# Mutating an antibody Fv against desulfoferrodoxin

The starting design is an antibody Fv set against the loops and neighbouring strands of bacterial desulfoferrodoxin. All structures and effects on binding here come from a model, and nothing has been tested at the bench.

Target: MVCCGQPMQHVTAKTADQGKEKHVPVIETIDGGIKVKVGGIPHPMAEEHYIEWVEILVDGKAYRQFLNPGQTPEAVFNMAPDGVKVREFCNVHGLWEGTNA

Starting design: VH: EVQLVESGAEVKKPGASVKVSCKASGYTSTRAFYHWVRQAPGQRLEWMGWIMDRNGYAKYSQKFQDRVTITRDTSASTAYMELSSLRSEDTAIYYCARARRVRVDPDSGGSRLLLGYWGQGTLVTVSS VL: QSALTQPASVSGSPGQSITISCTGTSSDIGAYDFVSWFQQHPGKAPKLMLYDVSNRPSGVSSRFSGSKSGNTASLTISGLQAEDEADYYCSSSTIEAKRVFGGGTKLTVL

Structure prediction before any mutation:
Amino acid sequence: MVCCGQPMQHVTAKTADQGKEKHVPVIETIDGGIKVKVGGIPHPMAEEHYIEWVEILVDGKAYRQFLNPGQTPEAVFNMAPDGVKVREFCNVHGLWEGTNA
Amino acid sequence: EVQLVESGAEVKKPGASVKVSCKASGYTSTRAFYHWVRQAPGQRLEWMGWIMDRNGYAKYSQKFQDRVTITRDTSASTAYMELSSLRSEDTAIYYCARARRVRVDPDSGGSRLLLGYWGQGTLVTVSS
Amino acid sequence: QSALTQPASVSGSPGQSITISCTGTSSDIGAYDFVSWFQQHPGKAPKLMLYDVSNRPSGVSSRFSGSKSGNTASLTISGLQAEDEADYYCSSSTIEAKRVFGGGTKLTVL
Repeated sequence: MVCCGQPMQHVTAKTADQGKEKHVPVIETIDGGIKVKVGGIPHPMAEEHYIEWVEILVDGKAYRQFLNPGQTPEAVFNMAPDGVKVREFCNVHGLWEGTNA
Repeated sequence: EVQLVESGAEVKKPGASVKVSCKASGYTSTRAFYHWVRQAPGQRLEWMGWIMDRNGYAKYSQKFQDRVTITRDTSASTAYMELSSLRSEDTAIYYCARARRVRVDPDSGGSRLLLGYWGQGTLVTVSS
Repeated sequence: QSALTQPASVSGSPGQSITISCTGTSSDIGAYDFVSWFQQHPGKAPKLMLYDVSNRPSGVSSRFSGSKSGNTASLTISGLQAEDEADYYCSSSTIEAKRVFGGGTKLTVL
């Protein structure tokens, strides 16, 4: 697994929400694609605690969109929802993943 | 071990601009923010803005947004703050600050960014 | 964004405890637990003492503690020492992903 052109240490993705913030990414089908939201109740997007990126894994490929503090914690991808795995990285709480419900 | 070194003191006339630099040493992560904070003599700290090192995305205080520009050069590990249309009340010490990383969740890669590194401050004096 | 409200000054004797308050709004202190406290001695840059309301960075004495209730955060310094005499500022992120500082509190150790 490689992120941002730099090798990353292997980390374990979380799959169940913990604490007050919802981190497990949720897929919503929309016209022309999918929207990945973090999570059911929007995650904070402050400088100290925000979602750095959202990612779709499909057909052995990763498609990542980076987010900035102050943005809504979501991303839109122009692809079908079938067979996708989604991940997101919180700067504080690390890597999280989910699948289409 | 991480140090922020700011450019030297400046004397300016009203209406001029000033550009203060902040060079970080011993630091390699671009996932952090530079902040600029000023303090007029005997006054409180005032936040001016931050910039994300990786992508140059910035946020500004409403008070300064019309006159301040924050930039960075990632390859030089340097941030800049330029304040235009200077007035005498802009006489202040201008601090840069940068995130200090503290691991919170090593299993999932999480870390906390907190405002732990500060430059020595740059005195800018605006006088006619 | 208006500054967070702090008392202008606080005093205490060596060995005593004191508390400095920091009051904001539902758009800053009330929105998140992202409150930091900074100590500033004359002529020096600020030093981070607490983050996330109550967490101490390494190298900060356990005499410094923090708490928050609603829109008000508090810094408590126990066992006051002469070197604690300084200005203290709180800071918070806002819901607009900006930052606000308090007006500052001068602590005098008598």

Numbering runs sequentially along each chain. Binder residues are marked VH or VL, and unmarked residues belong to the target.

The target's acidic Glu47 and Glu48 form salt bridges with VL Arg99, while VL Tyr32 and VL Phe34 cover the surrounding loop from Pro44 to His49. VH Phe33 and VH Trp50 rest against Pro69, and VH Arg31 pairs with Glu52. The long CDR-H3 reaches Lys14 and the stretch from Asn91 to Leu95. Each round mutates the running best and is compared with it.

## Round 1: aspartate in place of VH Gly109

This mutation is predicted to bind better and becomes the running best. The CDR-H3 glycine only grazes Val11, Phe89 and Gly94, whereas aspartate rests against Phe89, although VH Arg112 loses its contact with Glu48. The added side chain may fill some space, but its charge has no evident partner.

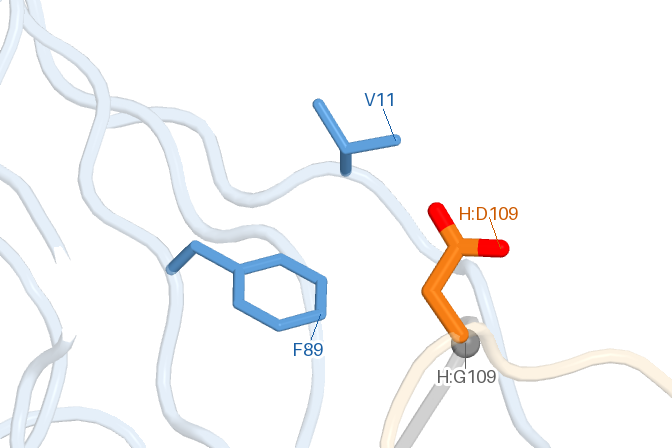
Aspartate in place of VH Gly109 near Val11 and Phe89, with the old residue gray, the new one orange and the target's residues blue. Only one of the repeated predictions is pictured each time, with dashes for its possible hydrogen bonds; some don't hold up in repeat predictions, and the text doesn't count them.

## Round 2: histidine in place of VH Arg112, asparagine in place of VH Leu113, tyrosine in place of VL Phe34

The calculation favors this set, and all three are carried forward. In CDR-L1, tyrosine keeps the ring's contacts with Ala46, Glu48 and His49 and adds a hydrogen bond to His49. In CDR-H3, histidine meets Val92 where arginine had no stable partner, while asparagine gives up leucine's contact with Glu47. VH Val104 takes over Phe89 from VH Asp109. The new hydrogen bond plausibly helps, but no mutation can be credited alone.

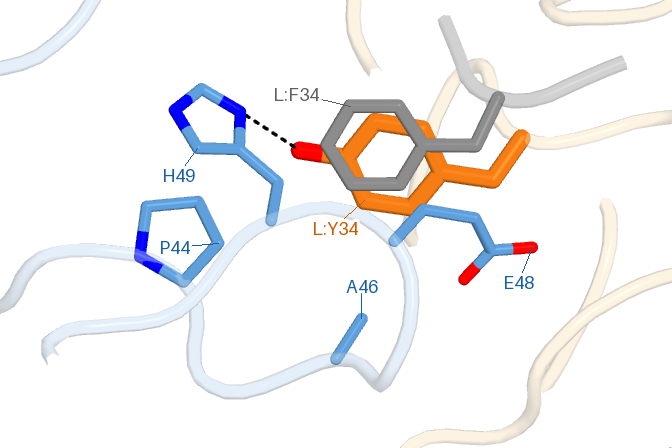
Tyrosine in place of VL Phe34, with Pro44, Ala46, Glu48 and His49.

## Round 3: serine in place of VH Pro106, glutamine in place of VH His112, asparagine in place of VL Tyr34

Predicted binding is worse, so the running best stays. Glutamine still reaches Val92, but serine loses most of proline's contact with Lys14. Asparagine merely brushes Ala46, leaving Glu48 and His49 without the ring. Either loss of packing could be responsible.

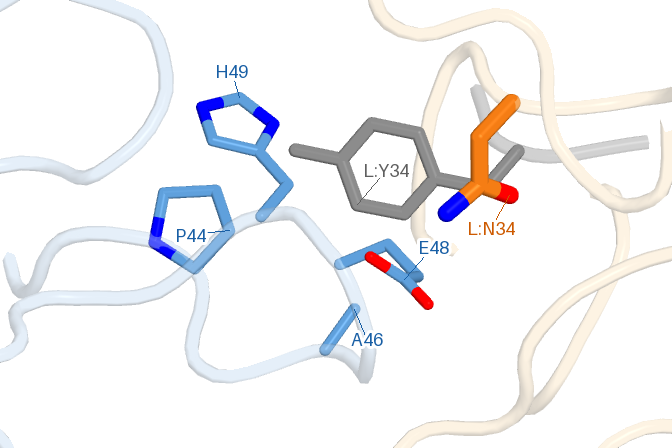
Asparagine in place of VL Tyr34, with Pro44, Ala46, Glu48 and His49.

## Round 4: threonine in place of VH Tyr57, asparagine in place of VH Pro106, aspartate in place of VL Ala97

The calculation strongly disfavors this variant. The original residues lie against Asn68, Lys14 and Pro69, respectively. The model cannot place the mutant reliably, so its contacts are unknown. Removing a CDR-H2 ring and putting a charge beside Pro69 are both plausible costs.

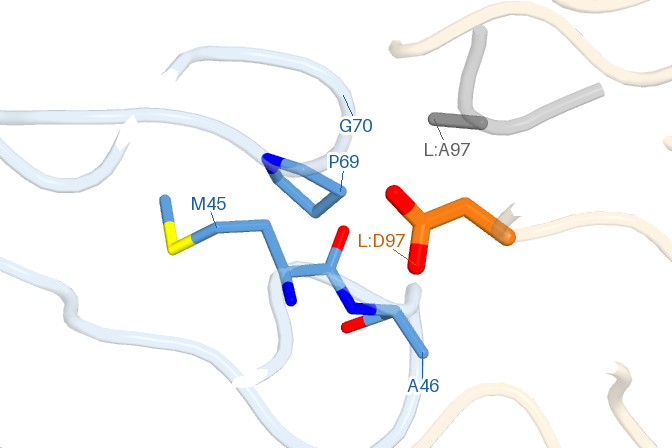
Aspartate in place of VL Ala97, with Met45, Ala46, Pro69 and Gly70.

## Round 5: tyrosine in place of VH Phe33, glutamate in place of VH Asp105, phenylalanine in place of VL Tyr34

These conservative changes are predicted to bind worse, and the Fv moves on the target. VH Tyr33, in CDR-H1, gains a hydrogen bond to the Glu47 backbone but leaves Pro69. Glutamate lies against His93, without aspartate's backbone bond to Val92. VL Phe34 keeps the packing but cannot hydrogen-bond to His49. That fits a useful role for the tyrosine hydroxyl without isolating it.

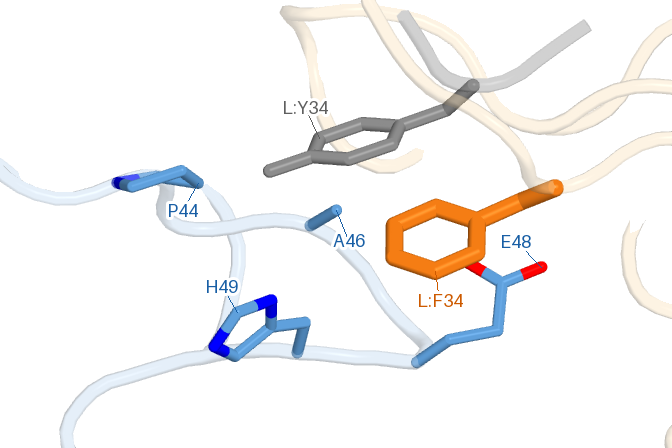
Phenylalanine in place of VL Tyr34, with Pro44, Ala46, Glu48 and His49.

## Round 6: leucine in place of VL Tyr32

This single mutation is disfavored by the calculation. The CDR-L1 tyrosine covers Pro44 and Ala46, while leucine only skims Ala46. Aromatic faces stack well against proline, and a shorter, branched side chain apparently cannot stand in here.

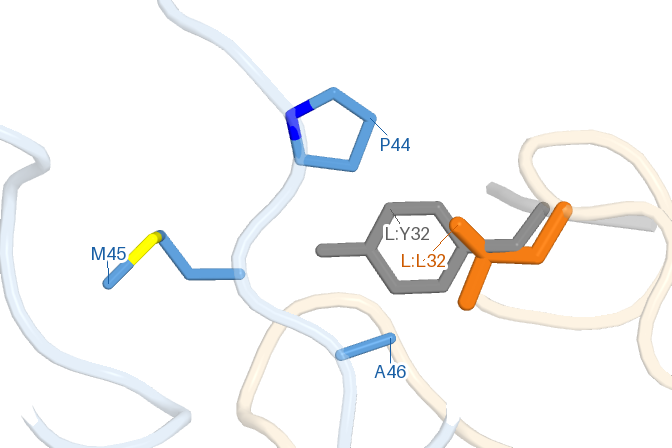
Leucine in place of VL Tyr32, with Pro44, Met45 and Ala46.

## Round 7: tyrosine in place of VH Phe33, asparagine in place of VH Arg54, isoleucine in place of VL Tyr34, aspartate in place of VL Ser93

The combination is predicted to bind far worse and yields no trustworthy complex. It alters the ring against Glu47 and Pro69, and removes both the VH Arg54 salt bridge to Glu52 and the ring beside His49. VL Ser93 hydrogen-bonds to Glu48, so aspartate there may be repelled.

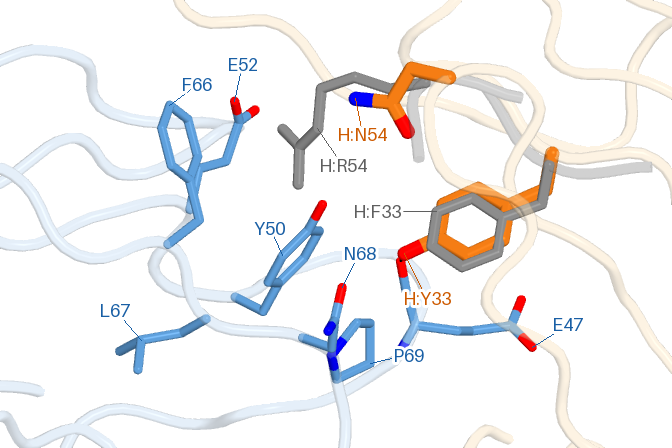
Tyrosine in place of VH Phe33 and asparagine in place of VH Arg54, with Glu47, Tyr50, Glu52 and Phe66 through Pro69.

## Round 8: serine in place of VL Tyr34

Serine is predicted to bind worse. It holds none of tyrosine's contacts with Ala46, Glu48 and His49. The Fv repositions, and CDR-H3 loses backbone hydrogen bonds to Val92 and His93. A hydroxyl seems of little use without the ring that carries it to the target.

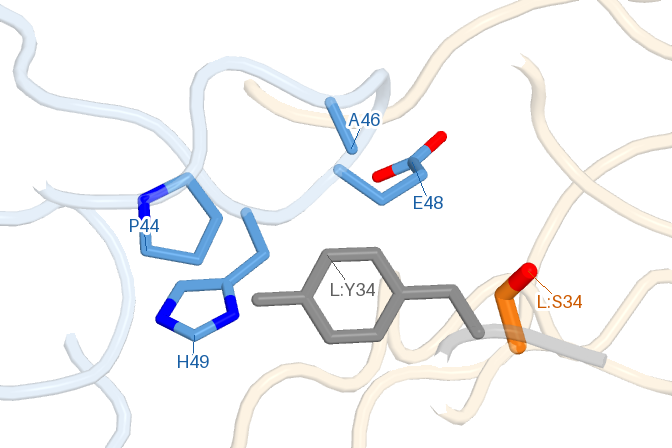
Serine in place of VL Tyr34, with Pro44, Ala46, Glu48 and His49.

## Round 9: leucine in place of VH Pro106, asparagine in place of VH Ser111, histidine in place of VL Ser93

Predicted binding is much worse, and the docking is too uncertain to interpret. In the running best, the proline meets Lys14 and both serines touch Glu48. Larger residues might crowd that glutamate, or losing proline might loosen CDR-H3.

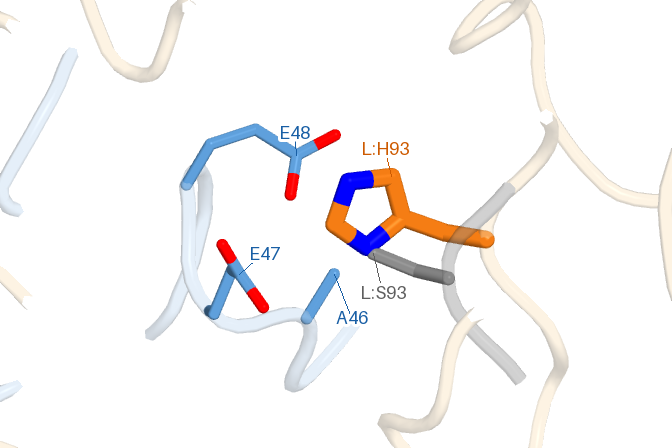
Histidine in place of VL Ser93, with Ala46, Glu47 and Glu48.

## Round 10: isoleucine in place of VH Tyr57, leucine in place of VH Pro106, glycine in place of VH Ser111, aspartate in place of VL Tyr34

This set is heavily disfavored, with no dependable binding geometry. It removes the rings against Asn68 and His49, along with the CDR-H3 side chains against Lys14 and Glu48. Trading proline away and adding glycine may also make that loop more flexible.

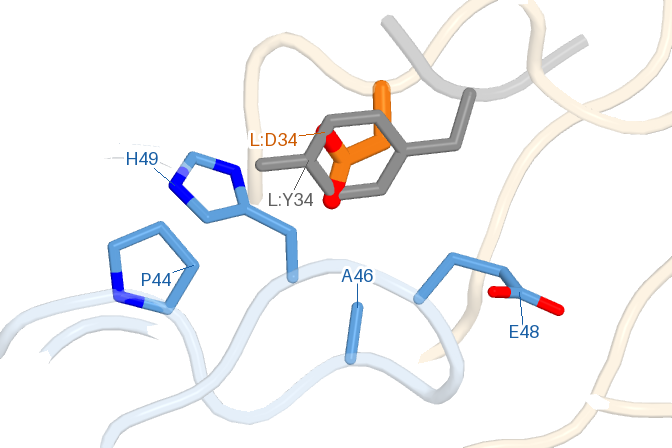
Aspartate in place of VL Tyr34, with Pro44, Ala46, Glu48 and His49.

## Round 11: tyrosine in place of VH Ser111

The calculation finds little difference, and the mutation is not kept. Serine's contact with Glu48 gives way to a backbone hydrogen bond with Asn91, which does not itself require a ring. As the Fv resettles, VH Arg54 trades Glu52 for Phe66, and VH Val104 trades Phe89 for Val92. Gains and losses appear to cancel.

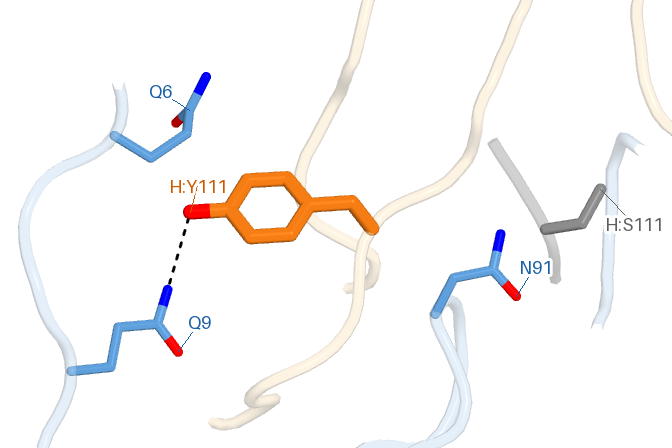
Tyrosine in place of VH Ser111, with Gln6, Gln9 and Asn91, and the old binder laid onto the new pose.

## Round 12: aspartate in place of VH Arg54

Predicted binding is about the same, and the running best stands. The CDR-H2 salt bridge to Glu52 disappears, and aspartate finds no lasting partner. That bridge apparently contributes little, perhaps because water competes for both charges.

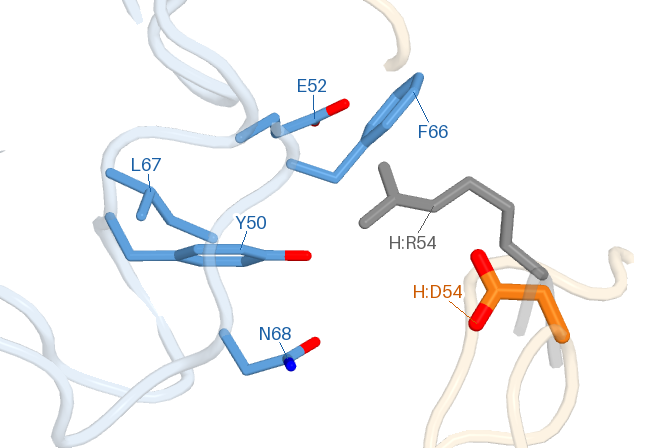
Aspartate in place of VH Arg54, with Tyr50, Glu52, Phe66, Leu67 and Asn68.

## Round 13: histidine in place of VH Val104, isoleucine in place of VH Asp105, tyrosine in place of VH His112

The calculation neither favors nor disfavors this trio, which is set aside. The binding geometry changes, with histidine losing valine's contact with Phe89 and tyrosine leaving Val92. Isoleucine lies against Val92, replacing aspartate's backbone hydrogen bond with nonpolar contact. This part of CDR-H3 seems to tolerate several arrangements.

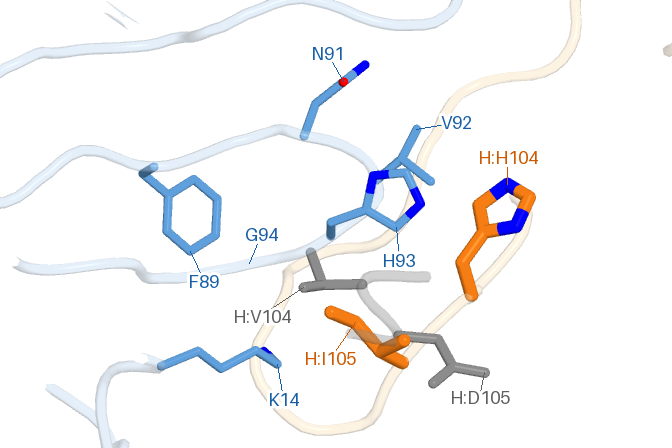
Isoleucine in place of VH Asp105 and histidine in place of VH Val104, with Lys14, Phe89 and Asn91 through Gly94.

## Round 14: alanine in place of VH Asn55, leucine in place of VH Pro106, leucine in place of VH Ser108, valine in place of VL Ala97

This variant is predicted to bind far worse. Alanine cannot keep asparagine's hydrogen bond to Asn68. The two leucines hardly reach the target, giving up the Lys14 contact and a backbone bond to His93. Valine keeps Pro69 and adds Gly70, but VL Tyr32 slips off Pro44. The extra nonpolar bulk apparently fails to repay the lost contacts.

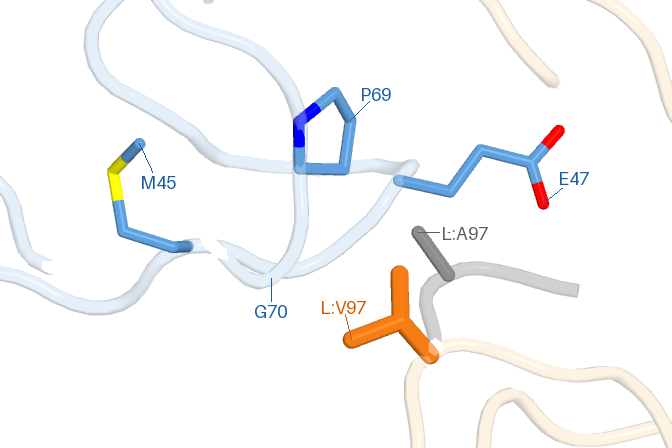
Valine in place of VL Ala97, with Met45, Glu47, Pro69 and Gly70.

## Round 15: aspartate in place of VL Tyr34

On its own, aspartate is disfavored by the calculation. Tyrosine's packing and hydrogen bond dwindle to glancing contact with Ala46 and His49. Charge near Glu48 may hurt, but neutral serine also fares worse, making the missing ring the simpler explanation.

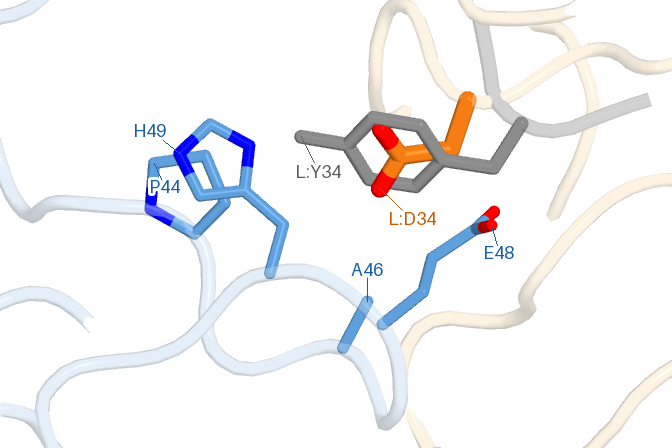
Aspartate in place of VL Tyr34, with Pro44, Ala46, Glu48 and His49.

## Round 16: lysine in place of VH Met52, tyrosine in place of VH Ser111, lysine in place of VH His112, leucine in place of VL Lys98

Together these are predicted to bind better, and all four enter the running best. Where methionine makes only faint contact, VH Lys52 hydrogen-bonds to Tyr50, Asn68 and the Leu67 backbone. VH Lys112 keeps the Val92 contact and adds a salt bridge to Glu48. The tyrosine's backbone bonds to Asn91, and leucine just brushes Glu47, where the old lysine had no partner. Since the tyrosine alone makes little difference in round 11, the new lysines are the likeliest contributors, though neither is isolated.

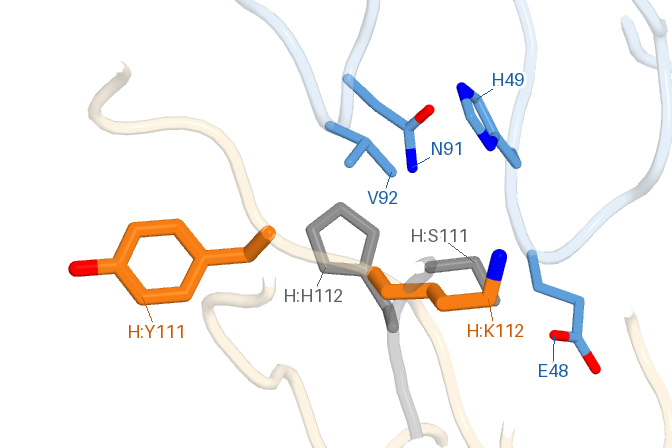
Lysine in place of VH His112 and tyrosine in place of VH Ser111, with Glu48, His49, Asn91 and Val92.

## Round 17: valine in place of VH Phe33, glutamine in place of VH Trp50, phenylalanine in place of VH Tyr111, aspartate in place of VL Tyr34

The calculation strongly disfavors this set and settles on no credible complex. The rings of VH Phe33 and VH Trp50 leave Glu47 and Pro69, and that of VL Tyr34 leaves Pro44, Ala46 and His49. Losing so much aromatic surface probably matters more than the change at VH Tyr111, which holds Asn91 through its backbone.

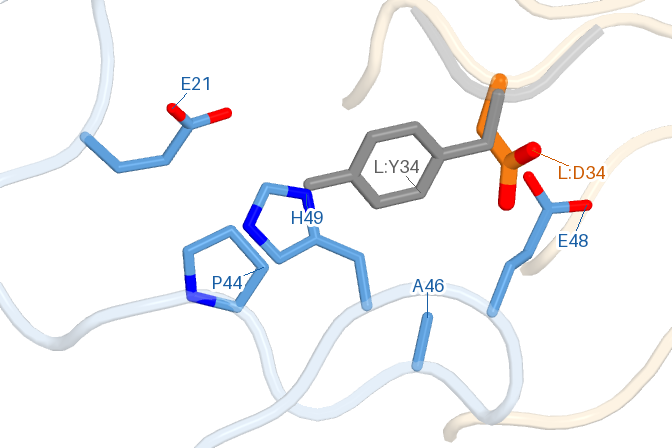
Aspartate in place of VL Tyr34, with Glu21, Pro44, Ala46, Glu48 and His49, and the variant laid onto the earlier design's pose.

## Round 18: leucine in place of VH Lys52, arginine in place of VH Leu114, histidine in place of VL Ser93

Predicted binding is far worse. Leucine cannot make lysine's hydrogen bonds to Tyr50, Leu67 and Asn68. Arginine, like the leucine it replaces, only grazes Glu48. Histidine keeps serine's hydrogen bond to Glu47 and adds contact with Ala46 and Glu48, but the Fv shifts and CDR-H3 loses contacts with Val92 and His93. Both the lost lysine and the bulkier histidine could contribute.

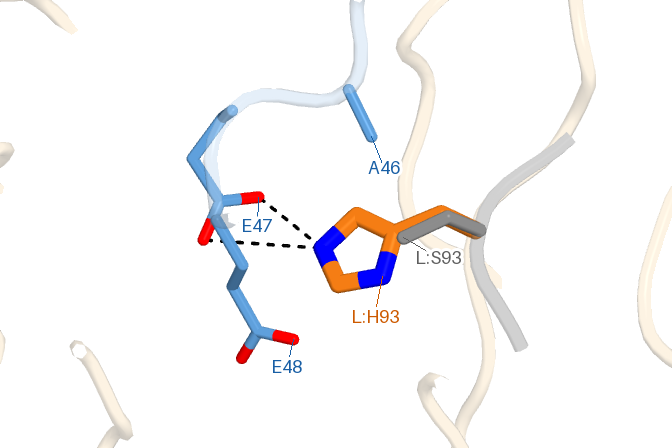
Histidine in place of VL Ser93, with Ala46, Glu47 and Glu48.

## The final design

The best design is that of round 16, which is predicted to bind far better than the start and has a confidently modelled interface. It carries VH Lys52, Asp109, Tyr111, Lys112 and Asn113, with VL Tyr34 and Leu98. In this complex, VH Asn113 hydrogen-bonds to the backbone of Glu47 and Glu48.

Final design: VH: EVQLVESGAEVKKPGASVKVSCKASGYTSTRAFYHWVRQAPGQRLEWMGWIKDRNGYAKYSQKFQDRVTITRDTSASTAYMELSSLRSEDTAIYYCARARRVRVDPDSDGYKNLLGYWGQGTLVTVSS VL: QSALTQPASVSGSPGQSITISCTGTSSDIGAYDYVSWFQQHPGKAPKLMLYDVSNRPSGVSSRFSGSKSGNTASLTISGLQAEDEADYYCSSSTIEALRVFGGGTKLTVL

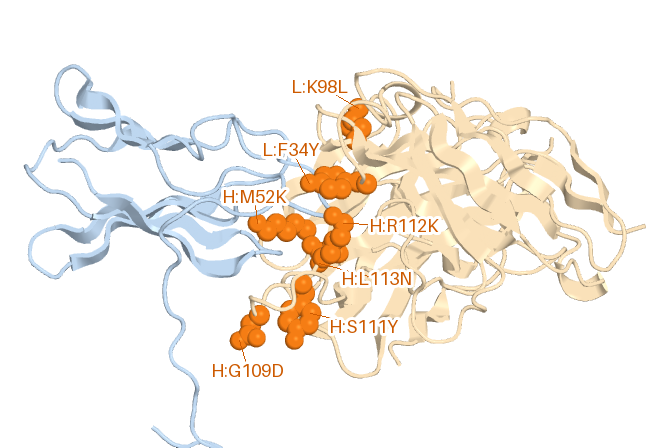
The final complex, with the target pale blue, the binder pale orange and side chains that differ from the start as orange spheres.

## What this target wants from a binder

The predictions most clearly favor aromatic cover for the loop from Pro44 to His49, with tyrosines at VL 32 and VL 34. They also favor aspartate over glycine at VH 109, for less evident reasons.

The remaining preferences rest on combined mutations and modelled contacts. The acidic Glu47 and Glu48 suit positive partners at VL 99 and VH 112, and a small hydrogen-bonding residue at VL 93. The surface around Tyr50, Asn68 and Pro69 suits rings at VH 33, 50 and 57, with lysine at VH 52 and asparagine at VH 55 supplying hydrogen bonds. VH 54 and VH 111 appear more tolerant.

The calculations argue against shrinking the CDR-L1 rings and, less certainly, against enlarging VL Ser93 or adding acids beside the target's glutamates. Every variant lacking VH Pro106 is also disfavored, although that proline is never changed alone.